Designing a minibinder against the N-terminal domain of Ecm29

The target is a proteasome component Ecm29 N-terminal domain-containing protein from Pancrustacea. Its binding site is a largely helical surface on which hydrophobic side chains lie among polar and charged ones.

Target sequence: MATATDELTLLERVFYRIGSAETDEQLQSAVSKFLPPVLLKLSSQQDGVRKKVMELLIHINKRIKSRPLIQLPVESLLLQYQDPAASSFVTNFTIIYIKLGYPRLPIARQAELASSLVNSLEGKPQPHQDRLANL

Starting binder, 64 residues: MSKKKKARESIRNLRKELREFLKNNSELMDDDFKEQIEEALEFLEEVLEKVYALEDEEEEEEEQ

Here is the predicted structure of the unmutated complex.
Amino acid sequence: MATATDELTLLERVFYRIGSAETDEQLQSAVSKFLPPVLLKLSSQQDGVRKKVMELLIHINKRIKSRPLIQLPVESLLLQYQDPAASSFVTNFTIIYIKLGYPRLPIARQAELASSLVNSLEGKPQPHQDRLANL
Amino acid sequence: MSKKKKARESIRNLRKELREFLKNNSELMDDDFKEQIEEALEFLEEVLEKVYALEDEEEEEEEQ
């Protein structure tokens, strides 16, 4: 399990990558790569790590607002939202970014995301498969 | 319970758990994030109603 120092170092590097992005493509790539795992760090039992995550999310929010054309990693965020092992606060924070990404999607993708969100709220599992290989 | 009732209950449960989280973590939570989470839950309600409204329209057309 990573130490608090290792997690804080990773979060500082993510902060730099987000802040140094100079194009839509660079920011989209950094957000797509780092936003989902940053949200999972909200589960940390260490107050310092959670505080740093909150600061990073504020930074990320400002960057997302400044570039309205970037796509958010909605597929990865949906998987996190649907994970039954996720704590409610990880789920609630993840919903923020699903909401922010939704209007940026093409209409057909909006319909797909909406259907998936409704299925999750109804208690239906994500349609990634339960493998028969469990036999 | 119907699918619509289960979905609405899921949103209510998320709100309940959010409130418990805020009580336990108030020093970590920026007021802006509290507002954003509430707006995201409203977003889920809007998506739910839009999807179900479309389903109701399809049922009416099939009955014609």

All structures and binding changes described here are computed predictions, not experimental observations.

The binder presents two helices joined by a loop. Helix 1 runs from target L121 and E122 past F89 to R50 and K51, and helix 2 returns from target I58 across F93, I95 and I96 to V118. Each candidate makes substitutions in the baseline, the best binder so far, which is initially the starting design.

The first candidate carries F21Y and D30I, and its predicted affinity stays about level. In helix 1, tyrosine keeps the phenylalanine's contact with target F89 but loses F93. The new loop isoleucine packs against both rings, while binder M29 leaves F93. These gains and losses may cancel, and the baseline is unchanged.

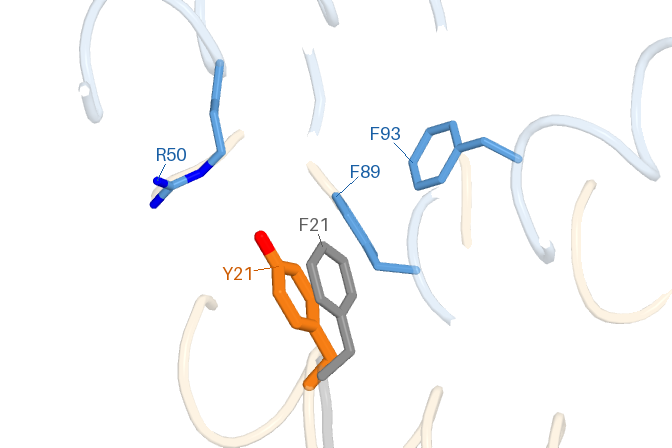
F21Y near target R50, F89 and F93, with the old side chain gray, the new one orange and target residues blue. Each close-up shows one of several predicted models, with close polar atoms joined by dashes; the text counts only contacts that most of the models share.

In silico, Q36P with F43Y should lower affinity sharply. In the baseline's helix 2, Q36 rests on target I96, and F43 on target K99, Y102 and L117. The variant cannot be placed reliably, so any explanation is inference: proline disrupts helical hydrogen bonding, and tyrosine adds a hydroxyl that may lack a partner.

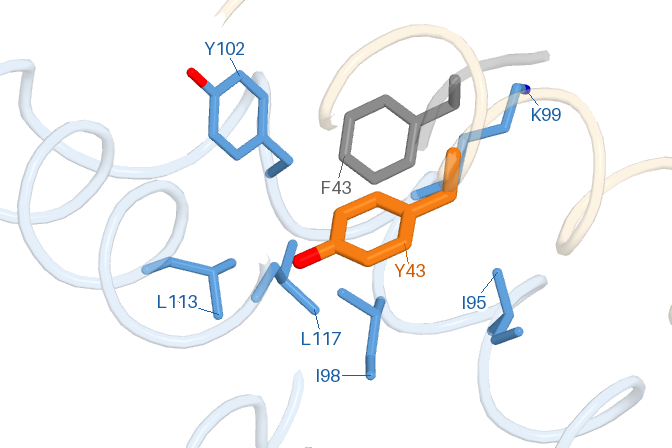
F43Y, overlaid on the baseline pose, near target K99, Y102 and L117.

Bearing L41A, F43Q and V51T, the binder is predicted to bind far less strongly. No dependable complex emerges. L41 only grazes target I95, but F43 and V51 cover nonpolar surface, the latter at target A114 and V118. Making both polar plausibly weakens the packing of helix 2.

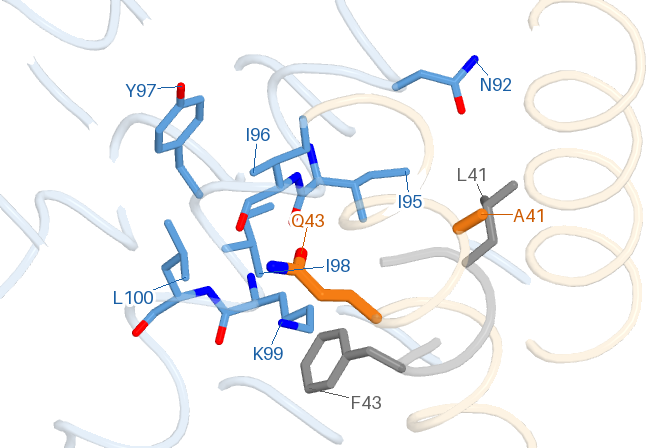
F43Q and L41A, overlaid on the baseline pose, near target I95, I98 and K99.

Judged against the baseline, L28V with F43M confers greatly diminished binding in the model, and the pose becomes uncertain. Valine has less reach than L28, which lies against target R50 and K51. Methionine keeps position 43 hydrophobic but lacks the flat ring. Either change could be responsible.

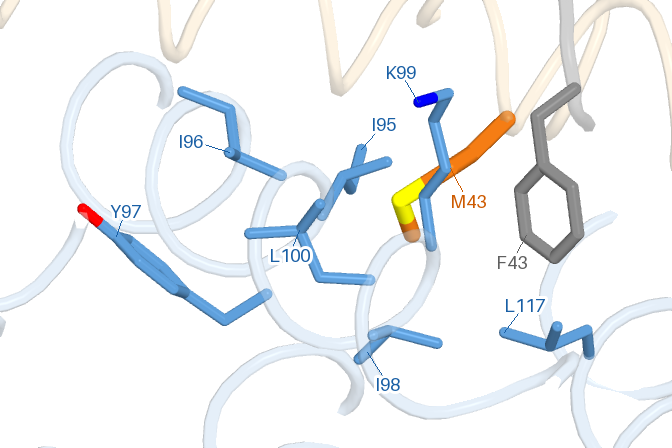
F43M, overlaid on the baseline pose, near target I98, K99 and L117.

In terms of predicted binding, L18Y with A40Y is a large step backward. L18 meets target N92, and the small A40 sits against target I95 and K99. Two large rings may crowd the interface, although the model gives no trustworthy arrangement to confirm this.

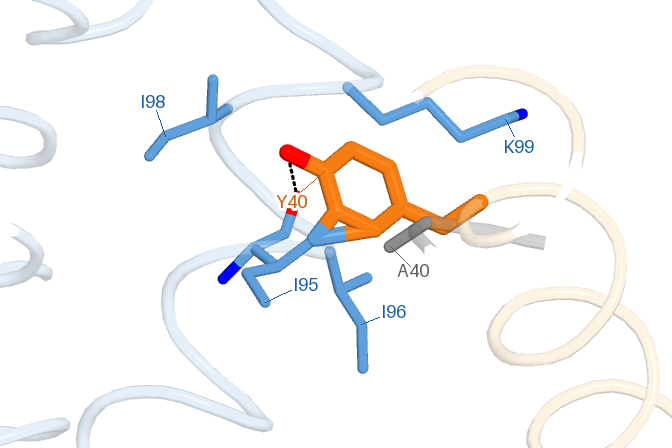
A40Y near target I95, I96 and K99.

For the A7I and V47A variant, computed affinity falls steeply, and its position on the target is unresolved. Isoleucine adds bulk where A7 lies against target L121 and E122, while alanine trims the side chain that meets target A114. Crowding, a gap or both could follow.

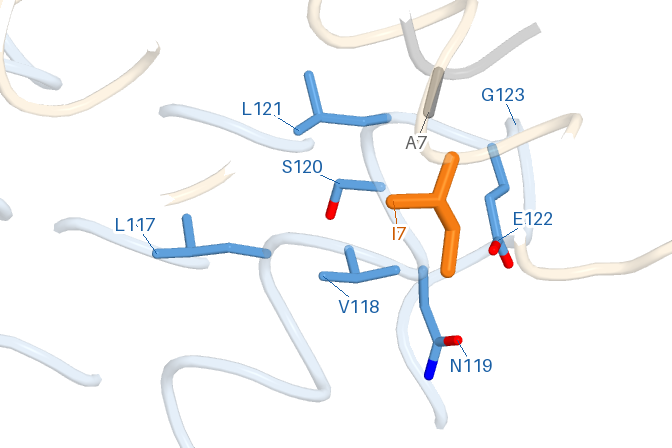
A7I, overlaid on the baseline pose, near target V118, L121 and E122.

In silico, I11V with F21D should raise affinity. Valine retains the isoleucine's contact with target L121. Aspartate gives up target F93 but still touches F89 and hydrogen-bonds to target S88, while binder N25 gains a hydrogen bond to target R50. Polar pairing may suit this stretch of helix 1, though the two substitutions are not tested separately. This candidate becomes the baseline.

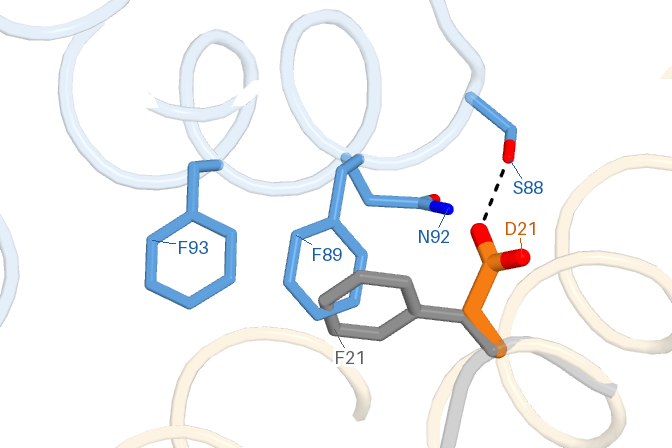
F21D near target S88, F89, N92 and F93.

Bearing D21I and N25Y, the binder is expected to bind with roughly unchanged strength. The hydrogen bonds to target S88 and R50 disappear. In exchange, isoleucine packs on target F89, N92 and F93, tyrosine stays on F89, and binder D32 forms a salt bridge with target K65. Position 21 seems to accept quite different chemistries. Neither substitution is kept.

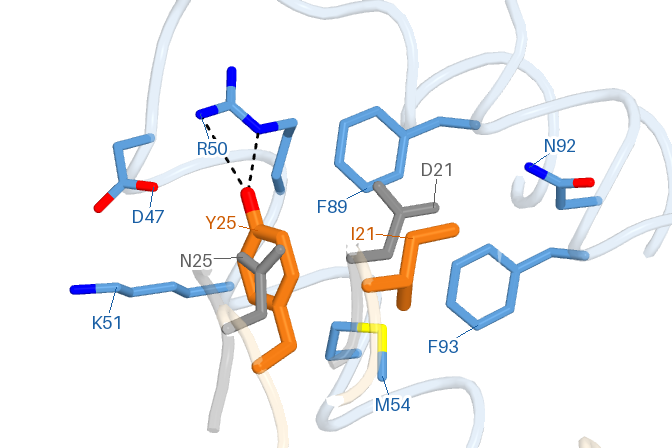
D21I and N25Y, with the earlier binder overlaid on the new pose, near target R50, F89, N92 and F93.

Judged against the baseline, K3H, V11T and F33Y confer much weaker predicted binding. Histidine still meets target E122. Tyrosine keeps the packing of F33 on target M54, L57, I58 and F93, adding a hydrogen bond to the L57 backbone. Threonine, however, only brushes target L121, and binder N25 loses its bond to target R50. A new hydrogen bond need not mean a better interface.

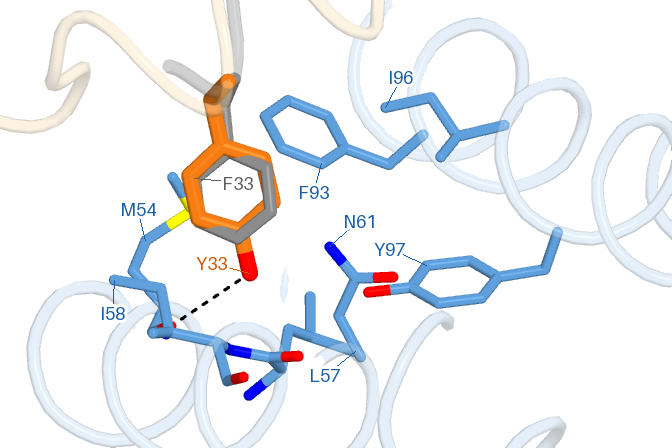
F33Y near target M54, L57, I58 and F93.

In terms of modelled binding, the combination of L14M, E39N and Y52T is a major setback, with no reliable pose. L14 and E39 touch the target only lightly, whereas Y52 packs on target V118 and hydrogen-bonds to E122. Threonine is probably too short to do both, making it the most obvious suspect.

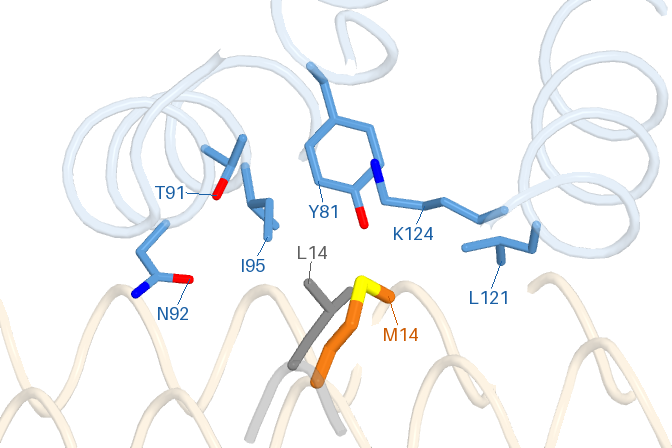
L14M near target Y81, T91, N92, I95 and L121.

For the F43Q and Y52M variant, predicted affinity drops far below the baseline. The model cannot settle on a complex. Both aromatic contacts in the later turns of helix 2 are replaced: glutamine is a polar partner for target L117, and methionine has no hydroxyl to offer target E122.

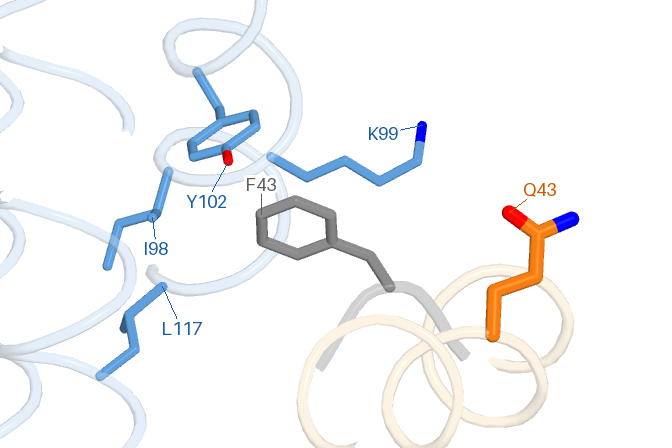
F43Q, overlaid on the baseline pose, near target I98, K99, Y102 and L117.

In silico, V11T with E17I should lower affinity greatly, and the binding mode is left in doubt. Isoleucine replaces a charged side chain beside target S88, while threonine again brings a hydroxyl toward target L121. Both candidates containing V11T fare badly, suggesting, without isolating the effect, that position 11 should stay nonpolar.

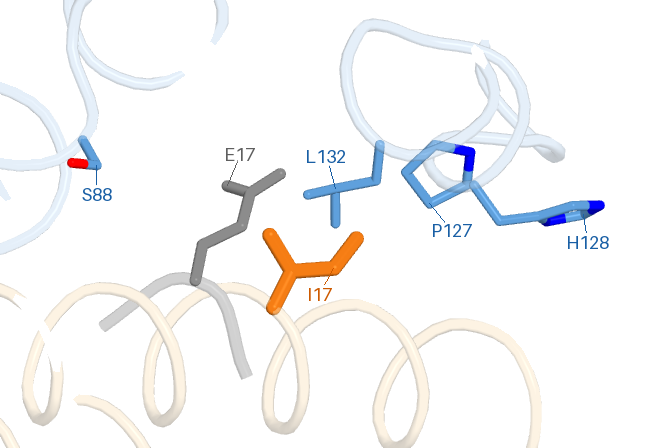
E17I near target S88, P127 and H128.

Bearing M29V and Y52K, the binder is computed to bind much less strongly. The shorter loop residue keeps target F89 but loses F93. Lysine might seem a natural partner for target E122, yet it makes no lasting contact, forfeiting both the tyrosine's hydrogen bond and its packing on target V118. Opposite charge alone appears insufficient here.

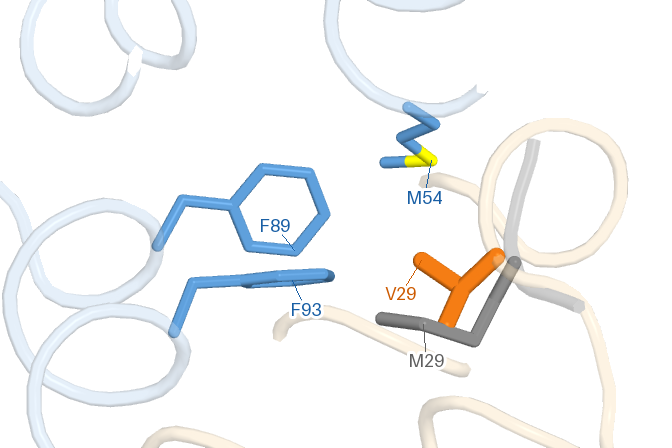
M29V near target M54, F89 and F93.

Judged against the baseline, K3N, L28V and I37K confer severely diminished predicted binding, with no credible placement. The first two shorten side chains that meet target E122 and target R50 and K51, respectively. I37 lies against target N92, F93 and I96, a largely hydrophobic patch where burying a lysine would probably be costly.

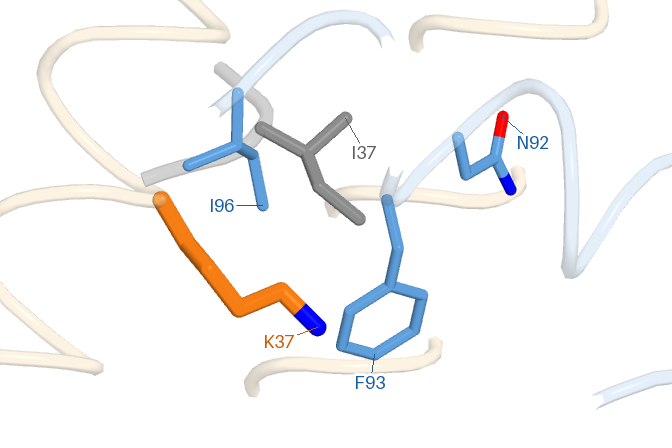
I37K near target N92, F93 and I96.

In terms of predicted binding, F33L with L48V is a step backward. Leucine at 33 retains target M54, I58 and F93 but no longer reaches L57. Valine at 48 only skims target V118 and L121, where leucine packed. Both side chains remain hydrophobic, so the loss may reflect poorer filling of the surface.

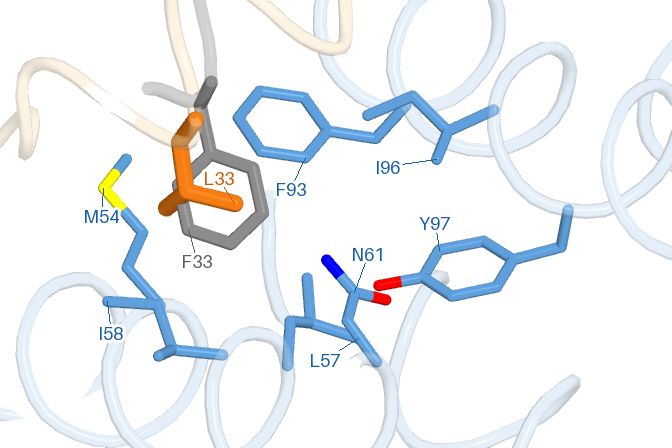
F33L near target M54, L57, I58 and F93.

For the S10V, E27K and L44F variant, modelled affinity falls sharply. Position 27 stays clear of the target. Phenylalanine extends the leucine's contacts from target I95 and L117 to I98, K99 and L121. Valine, however, cannot make the serine's hydrogen bond to the target L121 backbone, and binder K3 and A7 lose their packing. The missing bond or the added bulk may unseat the start of helix 1.

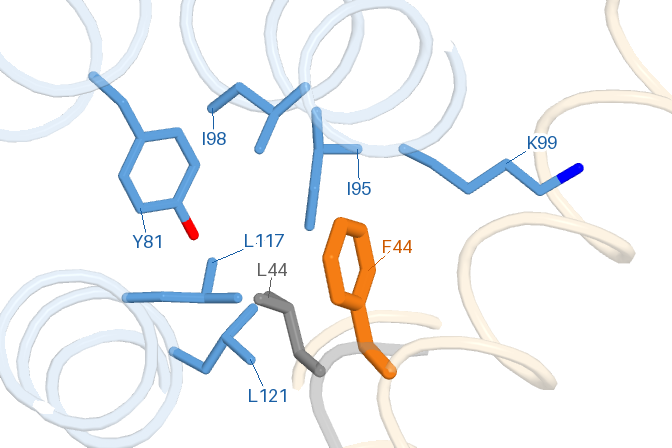
L44F near target I95, I98, K99, L117 and L121.

In silico, L14Q, L18M and N25Y together should raise affinity. Both leucines had made only marginal contact. Glutamine now hydrogen-bonds to target Y81 and N92, and the flexible methionine packs on target N92, I95 and I96. Tyrosine stays on target F89 without the asparagine's bond to R50. Because N25Y brought no net gain alongside D21I, positions 14 and 18 are plausible sources of the improvement. All three substitutions enter the baseline.

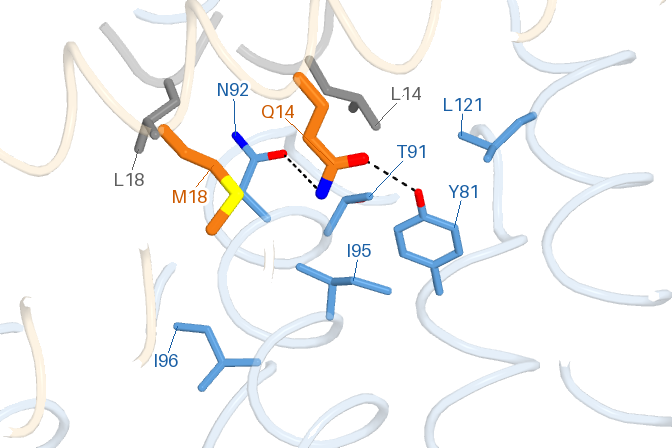
L14Q and L18M near target Y81, N92, I95 and I96.

Bearing E27D and Q36D, the binder is predicted to bind more strongly. Position 27 again has no steady contact. At 36, aspartate gives up packing on target N61 and L100 but keeps the hydrogen bond to N61 and adds a salt bridge with target K65, a likely contributor. Binder K6 and E9 also gain contact with target P125, a distant change that the local chemistry does not explain. Both substitutions are kept.

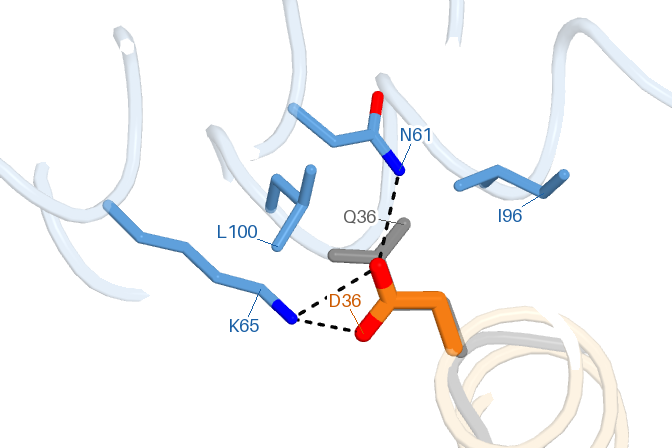
Q36D near target N61, K65, I96 and L100.

This last candidate is the best overall. It carries I11V, L14Q, L18M, F21D, N25Y, E27D and Q36D, and is predicted to bind far better than the starting design, with a confidently modelled interface.

Final binder: MSKKKKARESVRNQRKEMREDLKNYSDLMDDDFKEDIEEALEFLEEVLEKVYALEDEEEEEEEQ

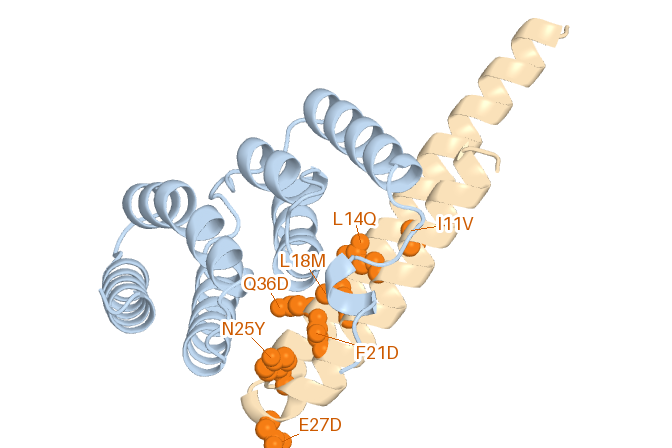
The final complex, with the target pale blue, the binder pale orange and side chains that differ from the start as orange spheres.

The predictions favor a closely fitted hydrophobic face on helix 2, though grouped substitutions leave individual contributions uncertain. Binder F33 and I37 cover the region around target F93 and I96, a small A40 and L44 meet target I95, and F43 lies on target K99, Y102 and L117. Binder V47, L48 and V51 cover target A114 and V118, with Y52 bonding to target E122. On helix 1, the predictions favor a small A7, a hydrogen-bonding S10 and a nonpolar V11 at target L121, with M18 reaching target I96.

Around this core, they favor matched polar groups. In the final model, binder Q14 bonds to target Y81, E17 to target N92 and H128, and Y25 to target D47 and R50. Acidic binder residues pair with the target's basic ones: E20 and D21 with R131, D30 with K62, D36 with K65, and E39 with K99. The changes to avoid are replacing F43 or Y52, shortening the hydrophobic contacts of helix 2, adding bulk at 7, 40 or 44, putting polar groups at 11 or 37, and placing proline within a helix.